The starting design is a nanobody (VHH) of 116 residues, set against a DUF305 domain-containing protein from Pseudomonadota.

Target: MAAPNPTDPPATQGYKKSMNDMMANMPTFTGEADADFMRQMKGHHQAAIAMAETELRYGEDPQARALAAKIIRDQRAEIAEIDTWLAAKK

Starting design: QVQLQESGGGLVQAGGSLRLSCAASGNTSDIILMGWYRQAPGKEREFVAGIVREFTGIADSVKGRFTISRDNAKNTVYLQMNSLKPEDTAVYYCAARDFFSPDHYWGQGTQVTVSS

Backbone model:
């Protein structure tokens, strides 16, 4: 767990929150390999998107910001694919 | 916002086929997922099929009988329903989701009735 510190800069607070939220919301394991991959990978993607949003809010470097924007686009689409796969298995 | 209009429902005999259409209008450039759900009387709405970019998902209960396709130029998705059974009788809803919200946009629904 990345402990919050009141003196952290806003970006650091955002990055720590992303990690803590991922751990707090970790899906339970079923023992089925494909389902476990999909459910866990969704959680990782949600955290990566949150980190990228923090970078776009506070970051200034054009290359880092461009990577963050690409992460958001690609991983939101992948979450939708994961959700579709999970819905199909019900 | 996004509006969805279904068409193609109706009454068909078991073993028959129907093709449902769903046209999306409004702010469609941010839509990432389009698909179909259905709800039979007294049951919960259940997933039927969905399409995201090149990825498609088909519910196990209809695999091999139903297929989903999309015409991006028309912002339209299709559900081809073959070998229909009485248990496929339901209201079929078009659904869409954009990049910005986990919530679905829903169409009004179209009735499909499969007689034995």
């Amino acid at each position: 767990m990345a402990a919050p510190n009141p003196t952290d800069p806003p970006a650091t607070q955002g990055y720590k929150k992303s990690m803590n939220d991922m751990m707090a919301n970790m899906p339970t394991f079923t023992g089925e390999a494909d389902a476990d991959f999909m459910r866990q990978m969704k959680g990782h993607h949600q955290a990566a998107i949150a980190m990228a949003e923090t970078e776009l809010r506070y970051g200034e470097d054009p290359q880092a910001r461009a990577l963050a924007a690409k992460i958001i686009r690609d991983q939101r689409a992948e979450i939708a694919e994961i959700d579709t796969w999970l819905a199909a298995k019900k | 916002q996004v509006q969805l209009q279904e068409s193609g429902g109706g009454l068909v005999q078991a073993g028959g086929s129907l093709r449902l259409s769903c046209a999306a209008s409004g702010n469609t450039s941010d839509i990432i997922l389009m698909g179909w759900y259905r709800q039979a009387p007294g049951k919960e709405r259940e997933f039927v099929a969905g399409i995201v970019r090149e990825f498609t998902g088909i519910a196990d209960s209809v695999k091999g009988r139903f297929t989903i396709s999309r015409d991006n130029a028309k912002n339209t998705v299709y559900l081809q329903m073959n070998s229909l059974k009485p248990e496929d009788t339901a209201v079929y809803y078009c659904a869409a989701r954009d990049f910005f919200s986990p919530d679905h946009y829903w169409g009004q629904g179209t009735q499909v009735t499969v007689s034995s």

However plausible they look, all structures and binding effects here are computed rather than measured. Residues are numbered sequentially along each chain, not by an antibody scheme.

The binder lies along the target's last helix. Binder F99 rests on target R76, I32 on A77 and A80, and V52 on A80 and E81. Farther along, binder F55 covers target E81, T84 and W85, and framework F47 covers T84, A87 and A88. Salt bridges join binder R53 to target E81 and binder R97 to target D83. Binder D60 makes a backbone hydrogen bond with target A88, while binder K63 sits near the like-charged target K89.

Each candidate is made from, and compared with, the best design so far, called the reference.

## Candidate 1

With I32E, predicted affinity falls. Binder I32 lies against target A77 and A80, whereas the mutant has no reliable pose. Two alanine methyl groups probably offer little to offset the cost of burying a carboxylate.

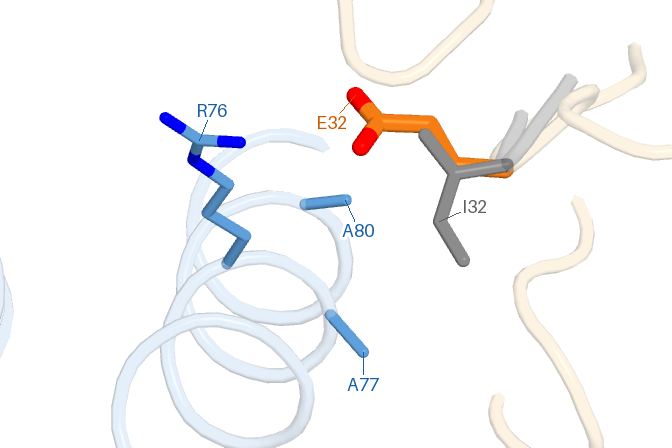
I32E beside target R76, A77 and A80, with the old side chain gray, the new one orange and target residues blue. Dashes in these pictures mark polar contacts in a single prediction; the discussion ignores those that don't recur across predictions.

## Candidate 2

F55A makes predicted binding much weaker. The ring that covers target E81, T84 and W85 is gone, and the binder can no longer be placed with confidence. This design seems to depend on having that patch covered.

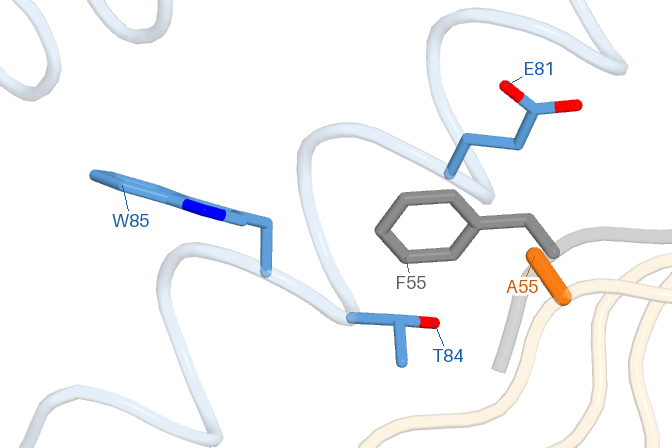
F55A with target E81, T84 and W85.

## Candidate 3

I32Y+F55L underperforms badly in silico. No dependable pose emerges. Tyrosine may crowd target A77 and A80, or leucine may cover the patch around target W85 poorly, but the effects cannot be separated.

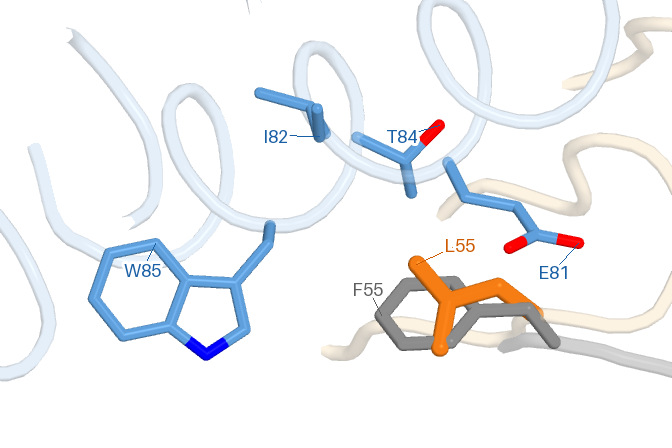
F55L laid onto the reference pose, near target E81, I82, T84 and W85.

## Candidate 4

With L33G+F99L, predicted affinity rises, and both mutations enter the reference. Binder L33 only grazes target A80 and T84, and glycine makes no steady contact. Binder L99 keeps the contact with target R76 and adds A77. Elsewhere, binder F55 reaches target M38 and binder I32 leaves target A80. The smaller side chains may let the loops settle differently, though neither mutation is tested alone.

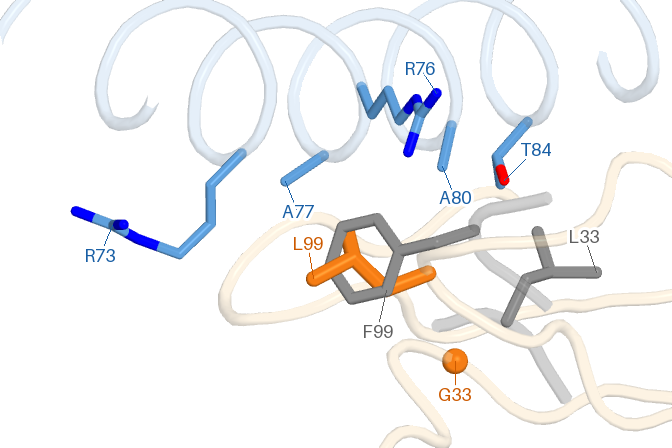
F99L and L33G with target R73, R76, A77, A80 and T84.

## Candidate 5

V52L+F55L is far less likely to bind, by the model. In the reference, binder V52 meets target A80 and E81, and binder F55 meets target M38, E81 and W85. The mutant's placement is uncertain. F55L has now appeared in two large losses, although crowding by the longer L52 could also contribute.

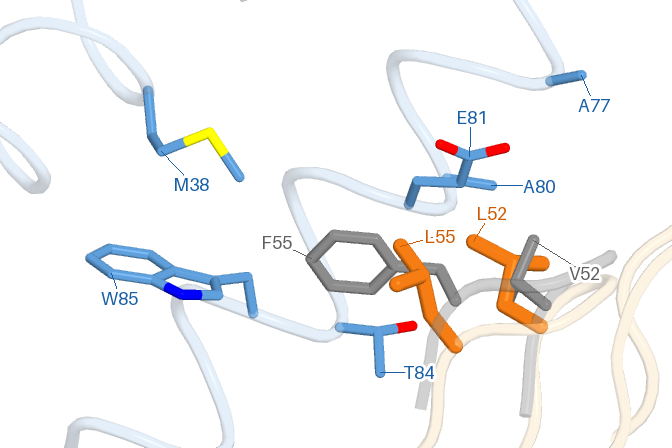
V52L and F55L with target M38, A77, A80, E81, T84 and W85.

## Candidate 6

I58V leaves predicted affinity about the same and is not kept. Either side chain only brushes target A88, so a methyl group here seems to matter little. Binder F55 loses target M38 at no evident cost.

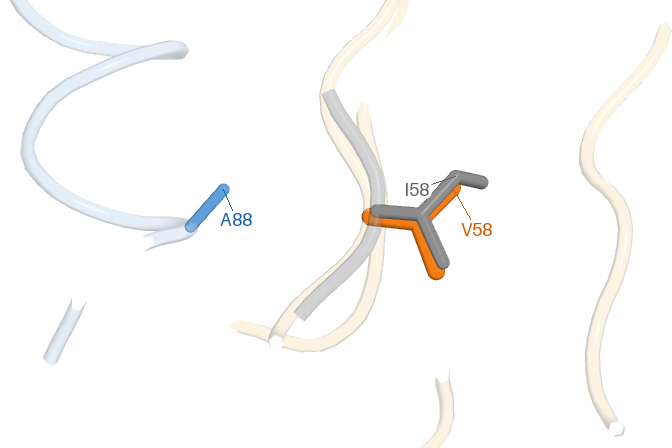
I58V next to target A88.

## Candidate 7

Under F55W+R97K+L99V, the modelled interface deteriorates sharply. Binder W55 retains the old ring's contacts and adds a hydrogen bond to target E81. However, binder K97 loses the salt bridge to target D83, and V99 only skims target R76 and A77, where leucine packs. These CDR3 losses are the likelier cause, and lysine's charge alone does not preserve arginine's bridge here.

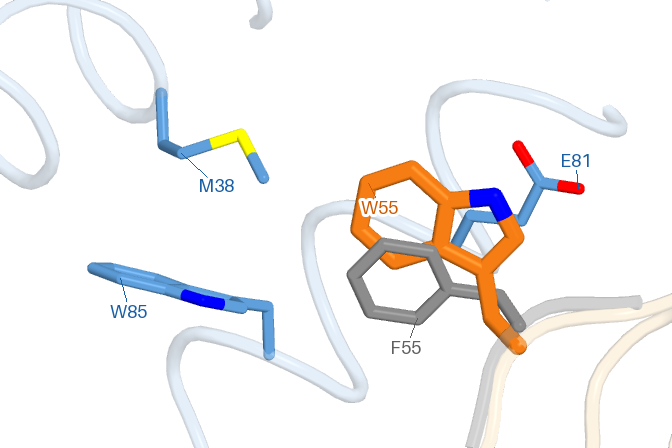
F55W with target M38, E81 and W85.

## Candidate 8

G57Y gives stronger predicted binding and joins the reference. Glycine hardly reaches target T84 and A88, while tyrosine lies across target E81, T84 and W85, probably filling unused space against the helix. Binder V52 gains target T84. Binder F55 gives up target M38 and W85 and keeps only E81, so Y57 appears to inherit part of its job.

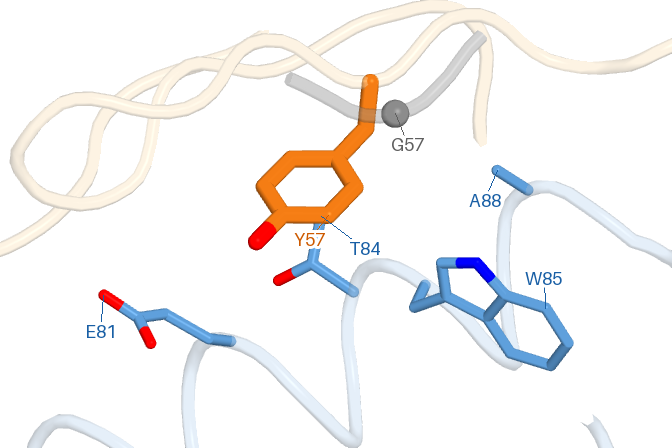
G57Y with target E81, T84, W85 and A88.

## Candidate 9

F55W+A59V+L99G underperforms in silico. Binder W55 still meets target E81, and V59 stays peripheral. Glycine removes the leucine packing that now spans target R73, R76 and A77, and binder D60 loses its backbone bond to target A88. Either loss could explain the result.

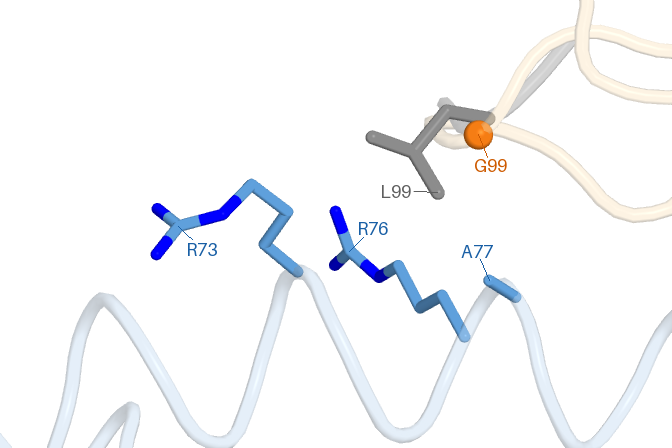
L99G with target R73, R76 and A77.

## Candidate 10

For R53K+F55Y, predicted affinity falls steeply. Binder K53 keeps the salt bridge to target E81, but its packing shifts from target A77 to E81. Binder Y55 touches E81 as phenylalanine does, while binder Y57 loses that contact. The fit around this glutamate may be delicate, though such modest changes do not fully explain so large a drop.

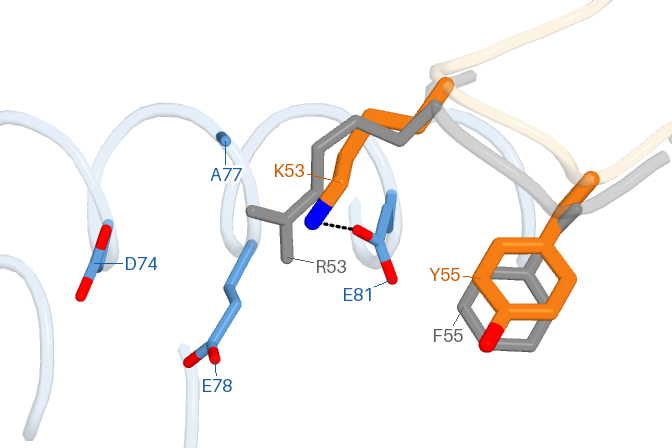
R53K and F55Y with target D74, A77, E78 and E81.

## Candidate 11

A59E weakens predicted binding. Alanine scarcely meets target A88, whereas glutamate rests against both A88 and K90. The added contacts do not explain the loss, though partly burying a charge without a salt bridge might.

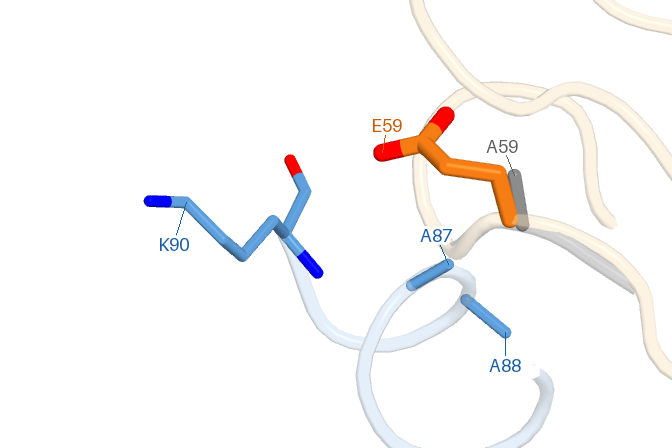
A59E near target A87, A88 and K90.

## Candidate 12

The modelled interface deteriorates with I32V+Y57F+I58V. Binder V32 still touches target A77, and V58 remains marginal. Binder F57 holds target T84 and W85 but loses E81. Since I58V alone was neutral earlier, the missing tyrosine hydroxyl or the smaller residue at 32 is the more probable cause.

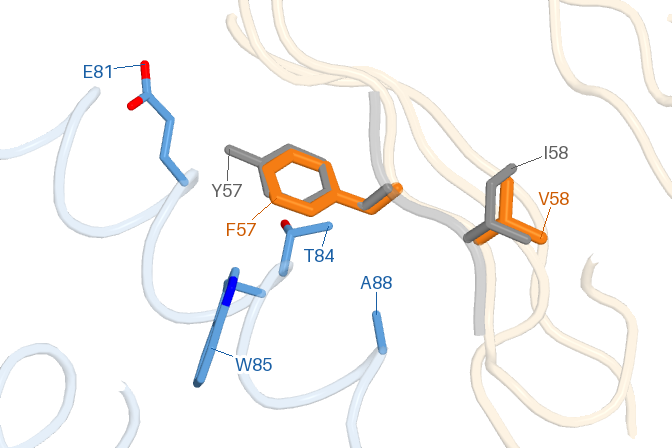
Y57F and I58V with target E81, T84, W85 and A88.

## Candidate 13

R53K+Y57L+I58V leaves predicted binding far weaker. There is no trustworthy pose to inspect. Binder R53 and Y57 both engage target E81 in the reference, and replacing the guanidinium group and the ring together may undo the middle of the interface.

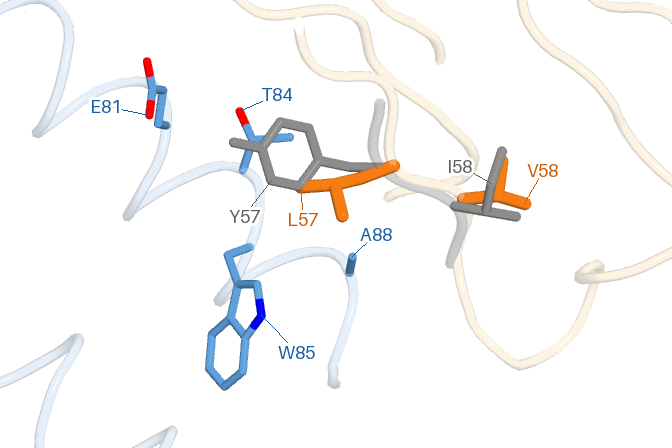
Y57L and I58V with target E81, T84, W85 and A88.

## Candidate 14

R53E+Y57H+A59H underperforms by a wide margin in silico. Binder E53 stays on target A77 but loses the bridge to E81, and H57 also loses E81 while keeping target T84 and W85. Binder H59 gains a hydrogen bond to the backbone of target K90, and D60 a salt bridge to target K89. These apparently cannot make up for the disruption around E81, where the reversed charge may add repulsion.

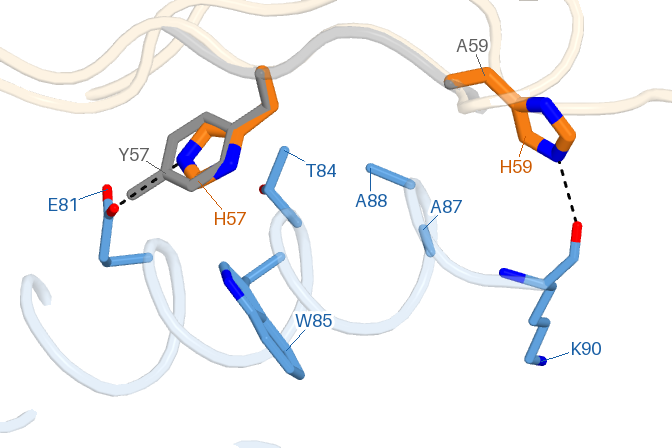
Y57H and A59H with target E81, T84, W85, A87, A88 and K90.

## Candidate 15

By the model, G33K+R97E is less likely to bind. Binder K33 gains packing and a hydrogen bond with target T84. Binder E97, however, loses the bridge to target D83 and most of the contact with A80. Putting an acid near an acid plausibly outweighs the gain.

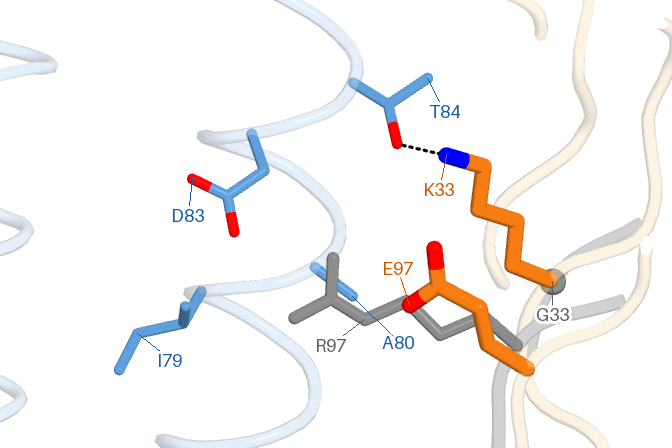
R97E and G33K with target I79, A80, D83 and T84.

## Candidate 16

Predicted affinity falls with Y57A+F100R. Binder A57 keeps target T84 but loses E81 and W85, while position 100 remains at the fringe of target R76. Binder F55 returns to target W85, perhaps cushioning the loss of tyrosine. Bringing a positive charge near R76 may also carry a cost.

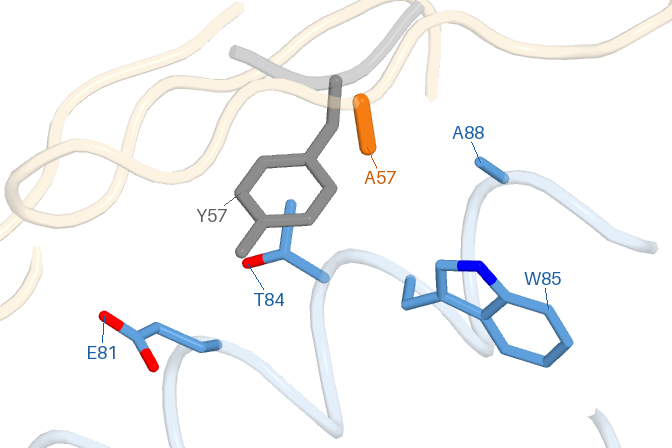
Y57A with target E81, T84, W85 and A88.

## Candidate 17

V52F+R53E+A59F is much less likely to bind, by the model. Its pose is unresolved. A ring may be too large for the place binder V52 occupies against target A80, E81 and T84, and E53 again removes the positive partner of E81. The part played by F59 is unknown.

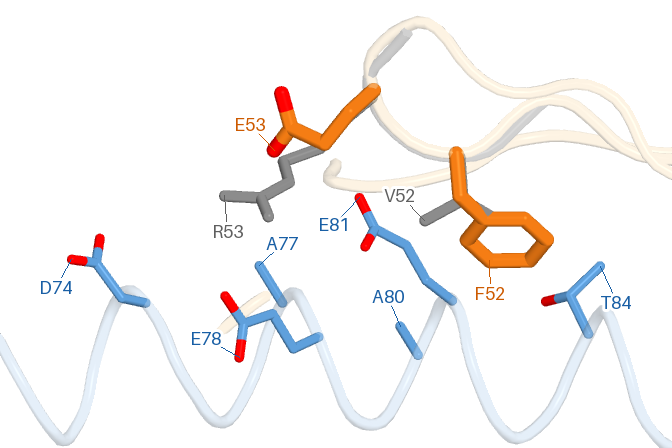
V52F and R53E laid onto the reference pose, with target D74, A77, E78, A80, E81 and T84.

## Candidate 18

With Y57E, predicted binding is much weaker. The ring spanning target E81, T84 and W85 is removed, and no convincing pose remains. The drop exceeds that of the candidate carrying Y57A, suggesting repulsion from target E81 on top of lost packing.

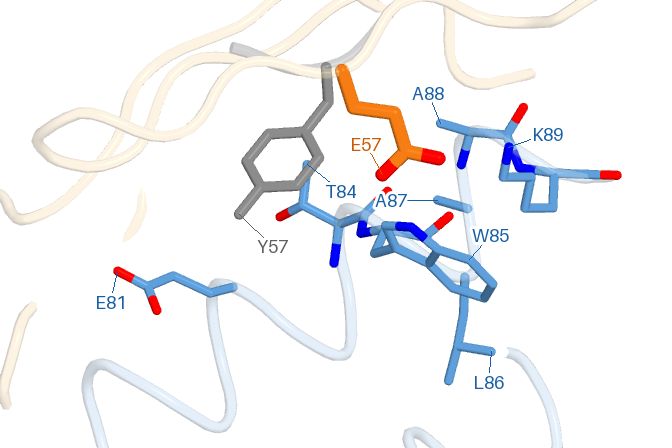
Y57E laid onto the reference pose, with nearby target residues including E81, T84, W85 and A88.

## Candidate 19

F55N+A59K+F100N outperforms in silico and becomes the reference. Binder N55 trades packing on target E81 for a hydrogen bond. Two marginal positions also gain hydrogen bonds, binder K59 to the backbone of target K90 and binder N100 to target R76, and binder D60 forms a salt bridge with target K89. No single mutation can take the credit. Losing the ring at 55, so costly in candidate 2, is probably tolerable because Y57 now covers the same patch.

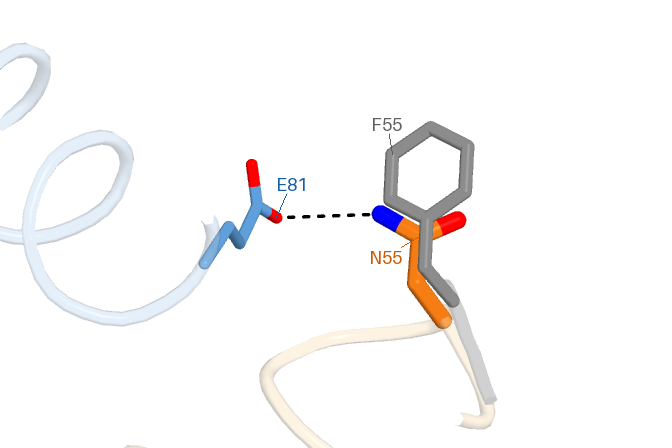
F55N beside target E81.

## The resulting design

Candidate 19 is the best overall, with far stronger predicted binding than the start. It carries L33G+F55N+G57Y+A59K+F99L+F100N.

Final design: QVQLQESGGGLVQAGGSLRLSCAASGNTSDIIGMGWYRQAPGKEREFVAGIVRENTYIKDSVKGRFTISRDNAKNTVYLQMNSLKPEDTAVYYCAARDLNSPDHYWGQGTQVTVSS

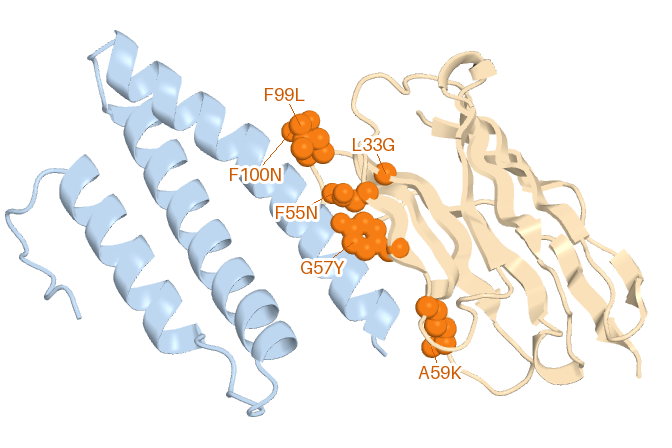
The final complex, with the target pale blue, the binder pale orange and side chains that differ from the start as orange spheres.

## What the target wants

The predictions favor a binder that covers the exposed face of the last helix and pairs its acidic residues. The patch at target E81, T84 and W85 suits an aromatic ring, best supplied here by tyrosine at binder 57. With that in place, position 55 can be a small hydrogen-bonding residue. Arginines are favored at binder 53 and 97, opposite target E81 and D83. Every candidate with lysine or glutamate at either position does worse, although each also carries other mutations.

Around these, the model favors moderate aliphatic side chains: binder I32 on target A77, V52 on A80, E81 and T84, and L99 on R73, R76 and A77, the last introduced together with glycine at binder 33. Framework F47 covers target T84, A87 and A88 but is never varied. At the edges, binder N100, K59 and D60 supply polar contacts to target R76 and the end of the chain.

The predictions argue against acidic residues at binder 32, 57 and 59, and probably at 53 and 97. They also disfavor leaving target W85 uncovered and, less certainly, enlarging binder 52 or shrinking 99 below leucine. In these models, extra hydrogen bonds elsewhere do not rescue a design that has lost either central salt bridge.